A binder that lies across an exposed β-sheet has to satisfy a mixed surface, where nonpolar side chains sit beside polar groups that give up water when they are covered. The target here, a nuclear transport factor 2 family protein from Streptomyces, posed this problem with strands bearing valine, isoleucine and tryptophan among serine, glutamine and glutamate, bordered by partly polar loops.

Target sequence: MTTHLTGDAAVAAALTHLLTEHPQLDALTWAVGETPGVLTGRQYAETGHGEIIDACADILGGHVVRSSQQHPAGGHGVAQLVTIYDEVPVEVWASYMLPEGSLTAAELRHVLTGRRLGTVADLEGGDDA

The starting binder was a 63-residue miniprotein with two helices, the second of which made most of the contact with the target.

Starting sequence: SEEAREFLREQKRDFERRVEELREQIEKYKGNPILRMLFKRNLRVLIEHFEEFEREFRREYGL

Co-folded model of the target and the binder:
């Protein structure tokens, strides 16, 4: 097998290589063929703030984009990353539950930024502290 | 409620900054249709989520 793999065969090969080199990323649910030619990874979590997507960015490169939906019954945050691995486009994202009930503006700022629960990322990211 | 209005304004400014960053990625990768599509998909999700967030936030805090 050389470089003649195309489409989803190349995606499957990239996934095998990715999980061989970085087995901790098995925490995501990976899919081949959901978007043709794209390696897709997902996490649905009840807690946390999508820290696995930050780990993906540290390993694979790219920038994590966070957004959220808020509604009376509950909300969720989403962390998204688009990058490349083994010349294969990679899309990963995680959704996580946001605290429910009355939230102050400070609590909403905390939840929507994701920084409060990025304590490990703050330490390892070389933040100015 | 006054704190909520200021928070929403800050969130809108941050949202607009993130939108611009994604538009820059879309332009940067205009020669790669798959990556361009993925960044556009991320942009659509970001916009949809912010619009829902703003709608629910205004309703929750009477804005």
């Amino acid at each position: 097998m050389t470089t003649h793999l195309t489409g989803d065969a190349a995606v499957a090969a990239a996934l095998t290589h990715l999980l061989t080199e970085h087995p901790q990323l098995d925490a995501l649910t990976w899919a081949v063929g959901e978007t043709p030619g794209v390696l897709t990874g997902r996490q649905y979590a009840e807690t946390g703030h999508g820290e696995i997507i930050d780990a993906c960015a540290d390993i694979l490169g790219g920038h994590v984009v966070r957004s959220s939906q808020q509604h009376p019954a509950g909300g969720h945050g989403v962390a998204q990353l688009v990058t490349i691995y083994d010349e294969v486009p990679v899309e990963v994202w995680a959704s996580y539950m946001l605290p429910e009930g009355s939230l102050t503006a400070a609590e909403l700022r905390h939840v929507l930024t994701g920084r409060r629960l990025g304590t490990v990322a703050d330490l390892e990211g070389g933040d100015d502290a | 409620s006054e704190e909520a209005r200021e928070f929403l304004r800050e969130q809108k400014r941050d949202f607009e900054r993130r939108v611009e960053e994604l538009r820059e990625q879309i332009e940067k990768y205009k020669g790669n249709p798959i990556l361009r599509m993925l960044f556009k998909r991320n942009l659509r999700v970001l916009i949809e989520h912010f619009e829902e967030f703003e709608r629910e936030f205004r309703r929750e805090y009477g804005l």

All structures and binding effects were computed rather than measured, and they may be mistaken. Each design was made from the best design so far, initially the starting sequence, and compared with it. Mutations always refer to the binder, and target residues are identified as such.

## Design 1: V45→N

V45→N, in helix 2, was predicted to diminish binding sharply. V45 had rested against target Q80, whereas the mutant could not be placed reliably on the target. Asparagine is close to valine in size, so the cost of burying its polar amide was a plausible cause.

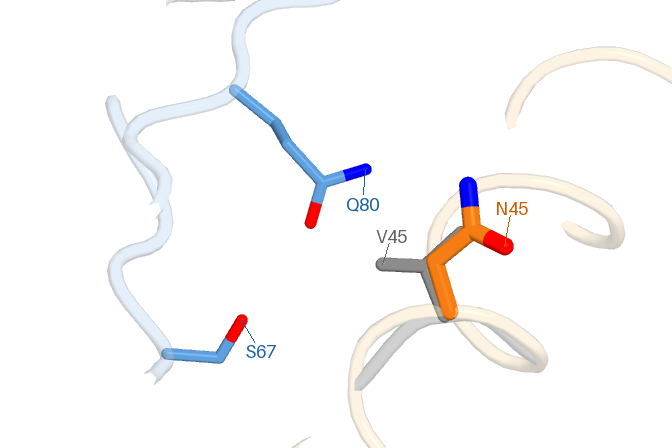
V45→N overlaid on the earlier pose near target S67 and Q80, with the old side chain in gray, the new one in orange and target residues in blue. The close-ups each come from a single predicted structure, whose polar contacts are dashed; a bond that most other predictions lack is treated as absent in the text.

## Design 2: R41→H

Predicted affinity fell steeply with R41→H. From helix 2, the arginine had formed a hydrogen bond to target T35 and a salt bridge with target E91, and without it no dependable binding mode emerged. Histidine, shorter and mostly uncharged, probably could not replace these interactions.

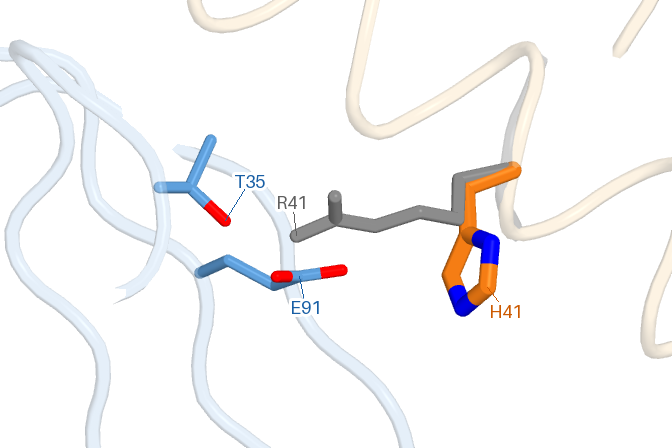
R41→H overlaid on the earlier pose, beside target T35 and E91.

## Design 3: F53→I

F53→I, late in helix 2, was predicted to destabilize the complex severely. F53 had only grazed target S68, yet the mutant's position on the target became uncertain. So slight a contact did not explain the size of the loss.

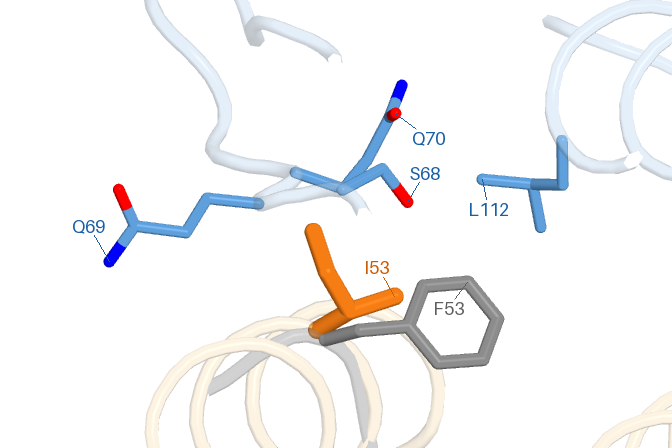
F53→I superimposed on the earlier pose, with target S68, Q69, Q70 and L112.

## Design 4: E10→D, F53→L, E56→Y

Together, E10→D, F53→L and E56→Y caused a large fall in predicted affinity. E10 in helix 1 had no consistent partner, while in helix 2 F53 had brushed target S68 and E56 had lain against target Q70. The mutant gave no reliable complex. Losing F53 may have sufficed, as in design 3, but the effects could not be separated.

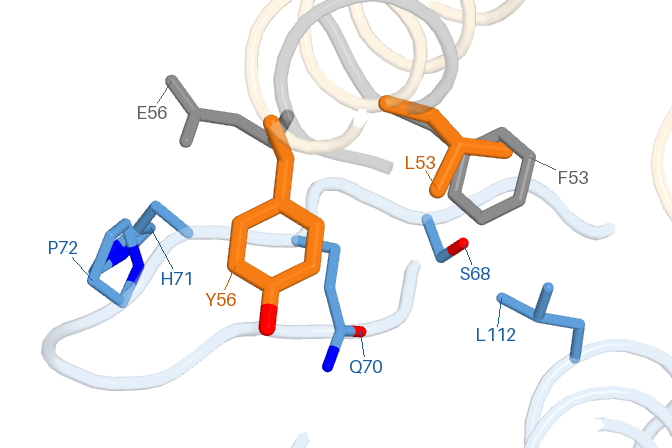
E56→Y and F53→L overlaid on the earlier pose, near target S68, Q70, H71 and P72.

## Design 5: F39→D, F53→Y, E56→D

The helix 2 mutations F39→D, F53→Y and E56→D were predicted to diminish binding greatly. F39 had covered target V82, with F53 and E56 near target S68 and Q70, and the new contacts could not be established. A carboxylate facing a valine would be expected to be costly, although the other mutations may have contributed.

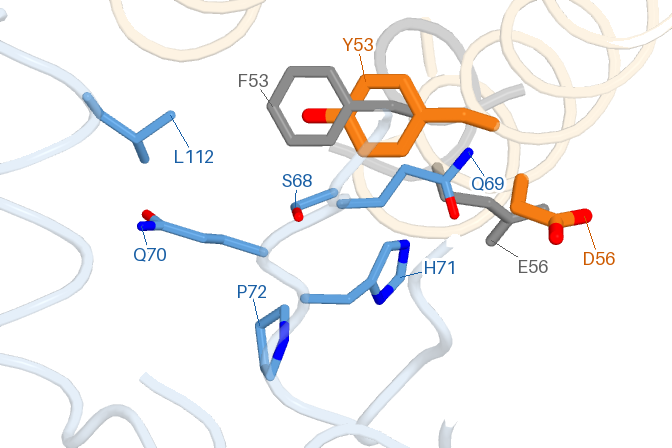
F53→Y and E56→D beside the target loop from S68 to P72.

## Design 6: L46→Q

With L46→Q in helix 2, predicted affinity fell markedly. The leucine had made a nonpolar contact with target V65, and the glutamine variant had no trustworthy placement. This suggested that the surface around that valine suited a hydrocarbon side chain better than an amide.

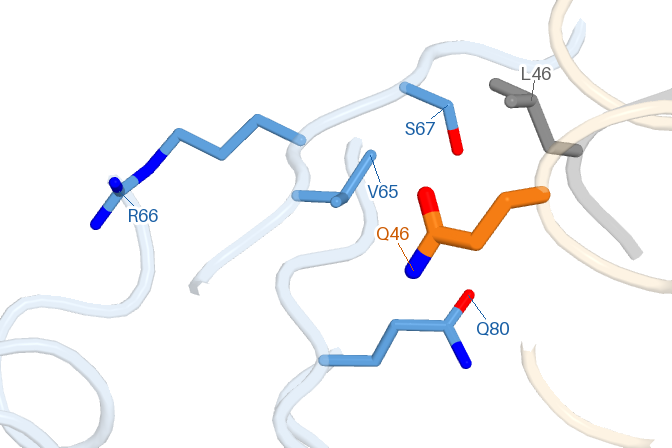
L46→Q with target V65, R66, S67 and Q80.

## Design 7: I34→F

I34→F, near the start of helix 2, was predicted to destabilize the complex strongly. I34 had sat against target P89, but the mutant found no convincing fit. Both side chains are hydrophobic, so the likelier problem was the size or shape of the rigid ring.

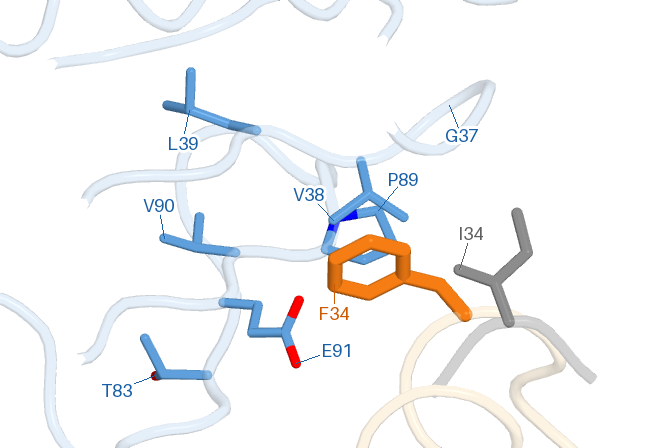
I34→F superimposed on the earlier pose, near target V38, P89, V90 and E91.

## Design 8: Q11→F, F39→L, F57→W

Combining Q11→F, F39→L and F57→W was predicted to diminish binding substantially. Q11 in helix 1 had lacked a lasting contact, while in helix 2 F39 had met target V82 and F57 had skimmed target L108. The new interface was too uncertain to interpret, and no single mutation could be blamed. The starting sequence remained the best design so far.

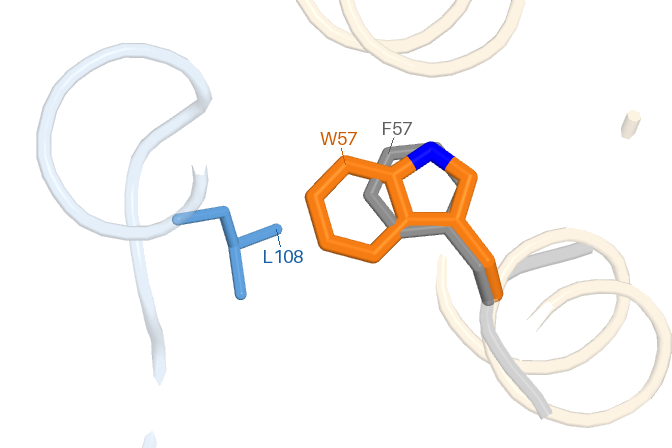
F57→W overlaid on the earlier pose, next to target L108.

## Design 9: L35→M

L35→M, early in helix 2, was predicted to boost binding. Leucine had contacted target I84 and P89; methionine kept both and also reached target V82 and T83. The binder shifted, and its F7 lost contact with target L112. The longer, unbranched side chain probably followed the strand more closely while keeping the patch nonpolar. M35 was carried forward.

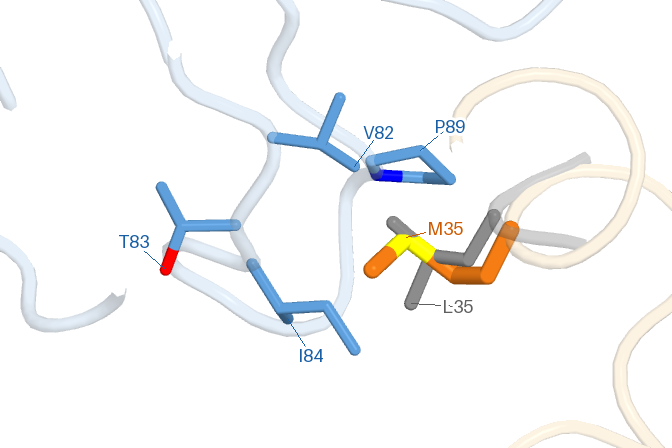
L35→M with target V82, T83, I84 and P89, the previous binder overlaid on the new pose.

## Design 10: L22→V, N32→H, N42→A

Predicted affinity rose sharply with L22→V, N32→H and N42→A. In helix 1, V22 settled against target V65, which L22 had only brushed in design 9. In helix 2, N42 had contacted target Q80, whereas A42 met target V65. H32, in the connecting loop, lightly touched target P89 as well as target I84, which N32 had already grazed.

The binder shifted again. R18 gained a hydrogen bond to the backbone of target S68, and R41 and V45 came against target W93, while H49 gave up a hydrogen bond to target S67 and contacts with target Q69 and V78. Smaller nonpolar side chains may have let both helices seat more closely around target V65, but no mutation was tested alone. All three joined M35 in the best design so far.

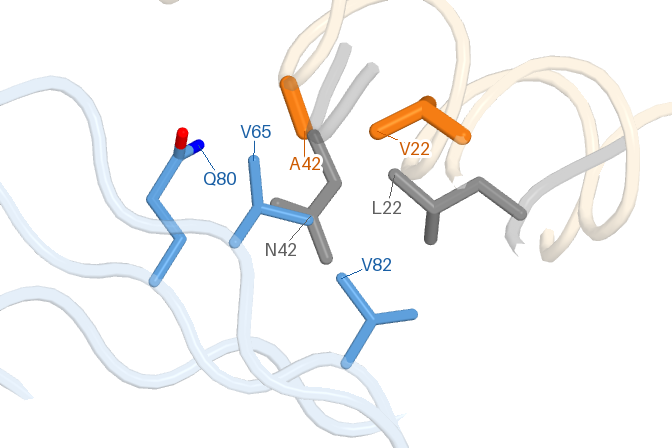
N42→A and L22→V with target V65, Q80 and V82.

## Design 11: E60→D

E60→D left predicted affinity essentially unchanged. Near the end of helix 2, E60 had made only glancing contact with target H71, and D60 had no regular partner. Shortening a peripheral side chain while keeping its charge appeared to matter little, and the mutation was not retained.

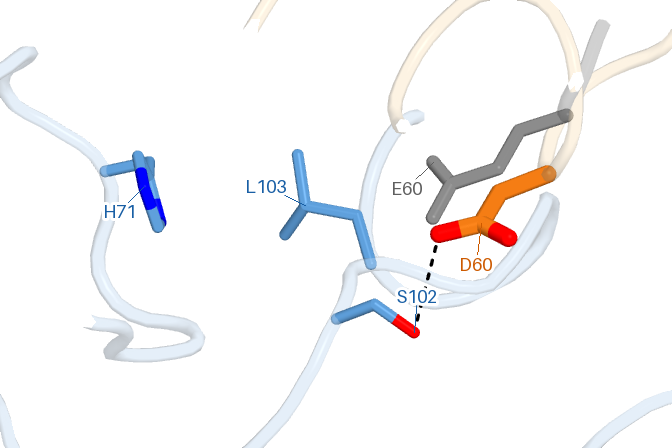
E60→D near target H71, S102 and L103.

## Design 12: F39→Q

F39→Q was predicted to destabilize the complex greatly. In the best design so far, the ring lay against target H63 and V82; with glutamine, the binder could not be positioned with confidence. A flexible amide was presumably a poor substitute for a broad nonpolar face.

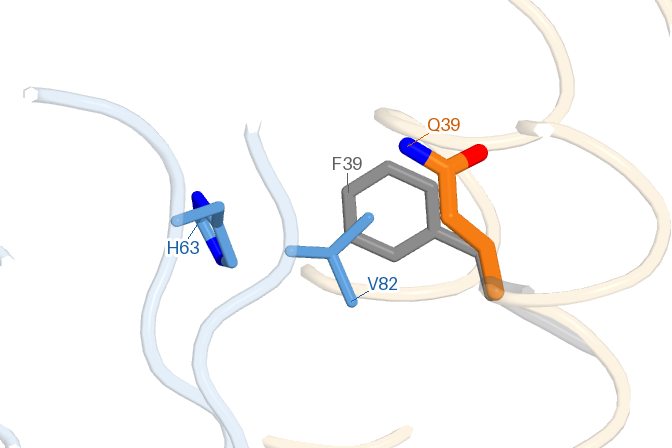
F39→Q superimposed on the earlier pose, beside target H63 and V82.

## Design 13: H49→F

Predicted affinity held about level with H49→F in helix 2. Histidine had contacted target S67 and hydrogen-bonded to the backbone of target S67 and H76. Phenylalanine instead spread over target S67, S68, Q69, H76 and V78. Elsewhere, E52 replaced F50 against target Q69, and hydrogen bonds from R18 to the target S68 backbone and from the L46 backbone to target S67 disappeared. Wider packing may have offset the lost polar interactions. H49 was kept.

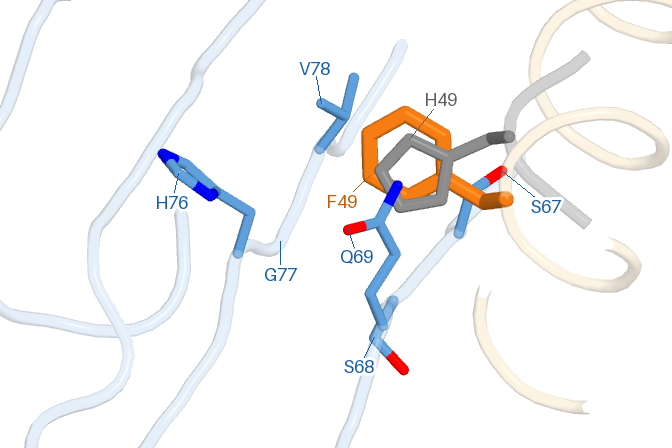
H49→F among target S67, S68, Q69, H76 and V78.

## Design 14: Q11→M, M35→T, F39→Y

Q11→M, M35→T and F39→Y were jointly predicted to diminish binding. Position 11 exchanged faint contacts with target Q69 and Q70 for packing against target R109 and L112, and Y39 still met target H63 and V82. T35, however, only skimmed the patch around target I84 that methionine had covered. The binder shifted, L46 lost its interactions with target S67, and R18 lost its bond to target S68. The short, polar threonine was a plausible cause, though its effect was not isolated.

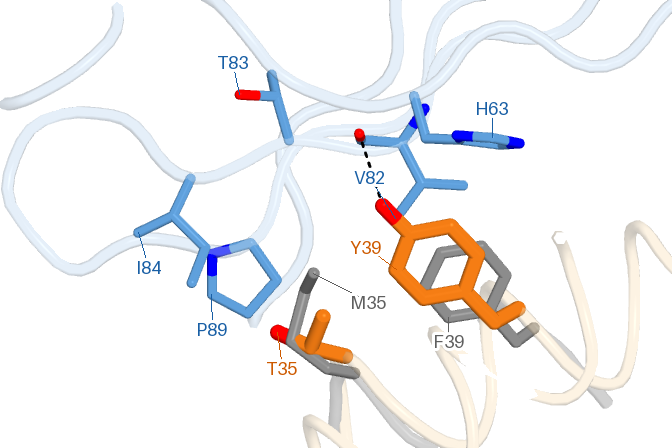
M35→T and F39→Y with target H63, V82, T83, I84 and P89.

## Design 15: F39→I

A steep fall in predicted affinity followed F39→I. Isoleucine preserved the contact with target V82 but lost the one with target H63, and new contacts from E3 and F57 to target L112 did not compensate. Taken with design 12, this implied that hydrophobicity alone was insufficient and that the reach or flat shape of the ring mattered.

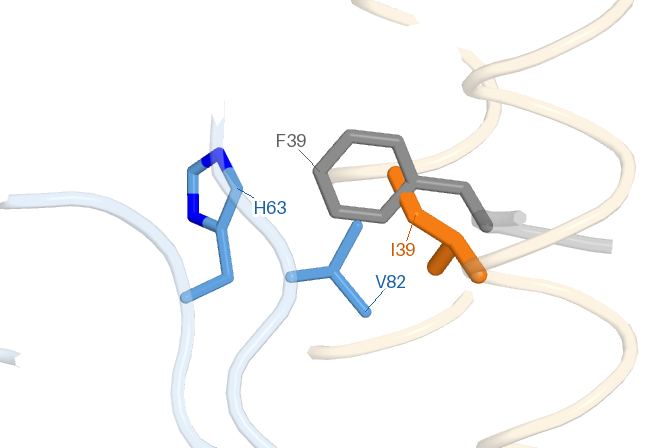
F39→I beside target H63 and V82.

## Design 16: Q25→Y, V45→F, E60→N

The combination of Q25→Y, V45→F and E60→N was predicted to destabilize the complex severely. In helix 1, Y25 added a hydrogen bond to the existing contact with target H63. F45 kept target W93 and reached target V78, while position 60 moved from grazing target H71 to resting on target P72.

As in design 14, R18 lost its bond to target S68 and L46 its hold on target S67. The bulky F45 may have propped the helix away from the strand, but similar hydrogen bond losses were tolerated in design 13, so the contacts gave only a partial explanation.

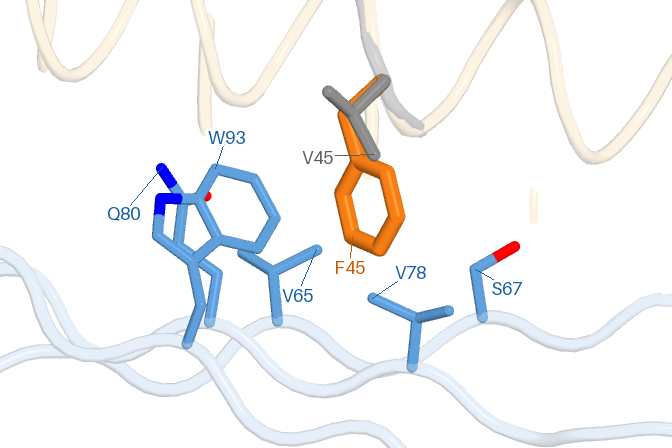
V45→F near target V65, S67, V78, Q80 and W93, the previous binder overlaid on the new pose.

## Design 17: R18→L

R18→L, in helix 1, was predicted to diminish binding sharply. Arginine had hydrogen-bonded to the backbone of target R66 and S68, whereas leucine scarcely reached target R66. L46 lost its backbone bond to target S67, H49 traded its bonds to the target backbone for others to target Q69 and H76, and E3 met target L112. The arginine probably anchored a polar network that leucine, with no side-chain donor, could not support.

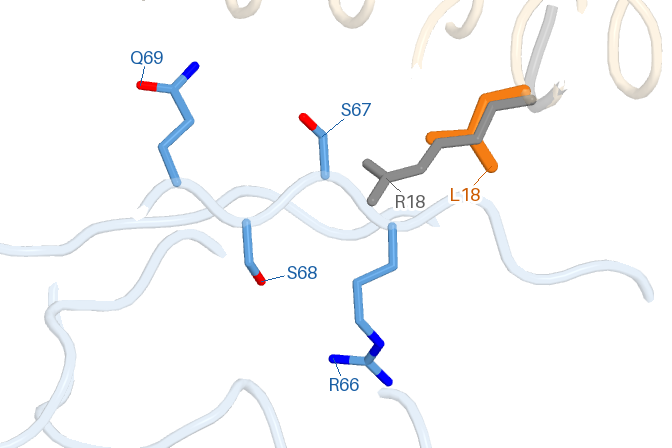
R18→L with target R66, S67, S68 and Q69.

## Final design and target preferences

Design 10 was the best overall. It carried L22→V, N32→H, L35→M and N42→A, had a confidently modelled interface, and far exceeded the starting sequence in predicted affinity.

Final sequence: SEEAREFLREQKRDFERRVEEVREQIEKYKGHPIMRMLFKRALRVLIEHFEEFEREFRREYGL

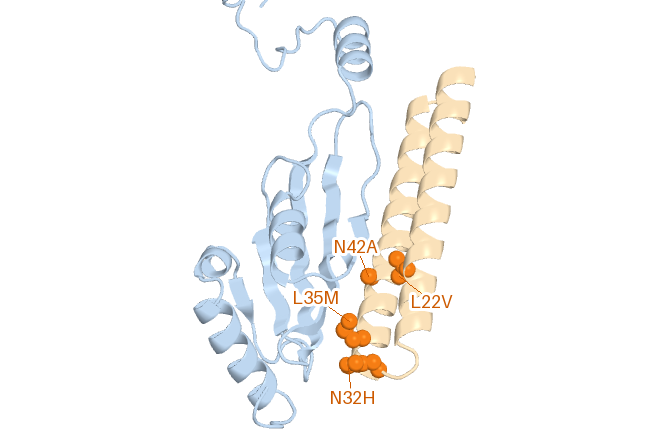
The final complex, with the target in pale blue, the binder in pale orange and the side chains that differ from the start as orange spheres.

The predictions favored a closely fitted nonpolar face across the sheet: isoleucine at 34 against target P89, flexible methionine at 35 along target V82 to I84, and phenylalanine at 39 spanning target H63 and V82. Leucine at 46 and the small V22 and A42 surrounded target V65, although the last two were supported only as a group with H32. A compact valine at 45 suited target W93.

Around this face, the predictions favored long hydrogen bond donors, with R41 reaching target T35 and E91 and R18 reaching the backbone of target R66 and S68. Position 49 accepted histidine or phenylalanine and position 60 either acid, while F53, finally against target Q69 and H71, was best left unchanged. The changes to avoid were polar replacements for the nonpolar residues at 39, 45 and 46, loss of the ring at 39, loss of either arginine, and aromatic bulk at 34 or, less certainly, at 45.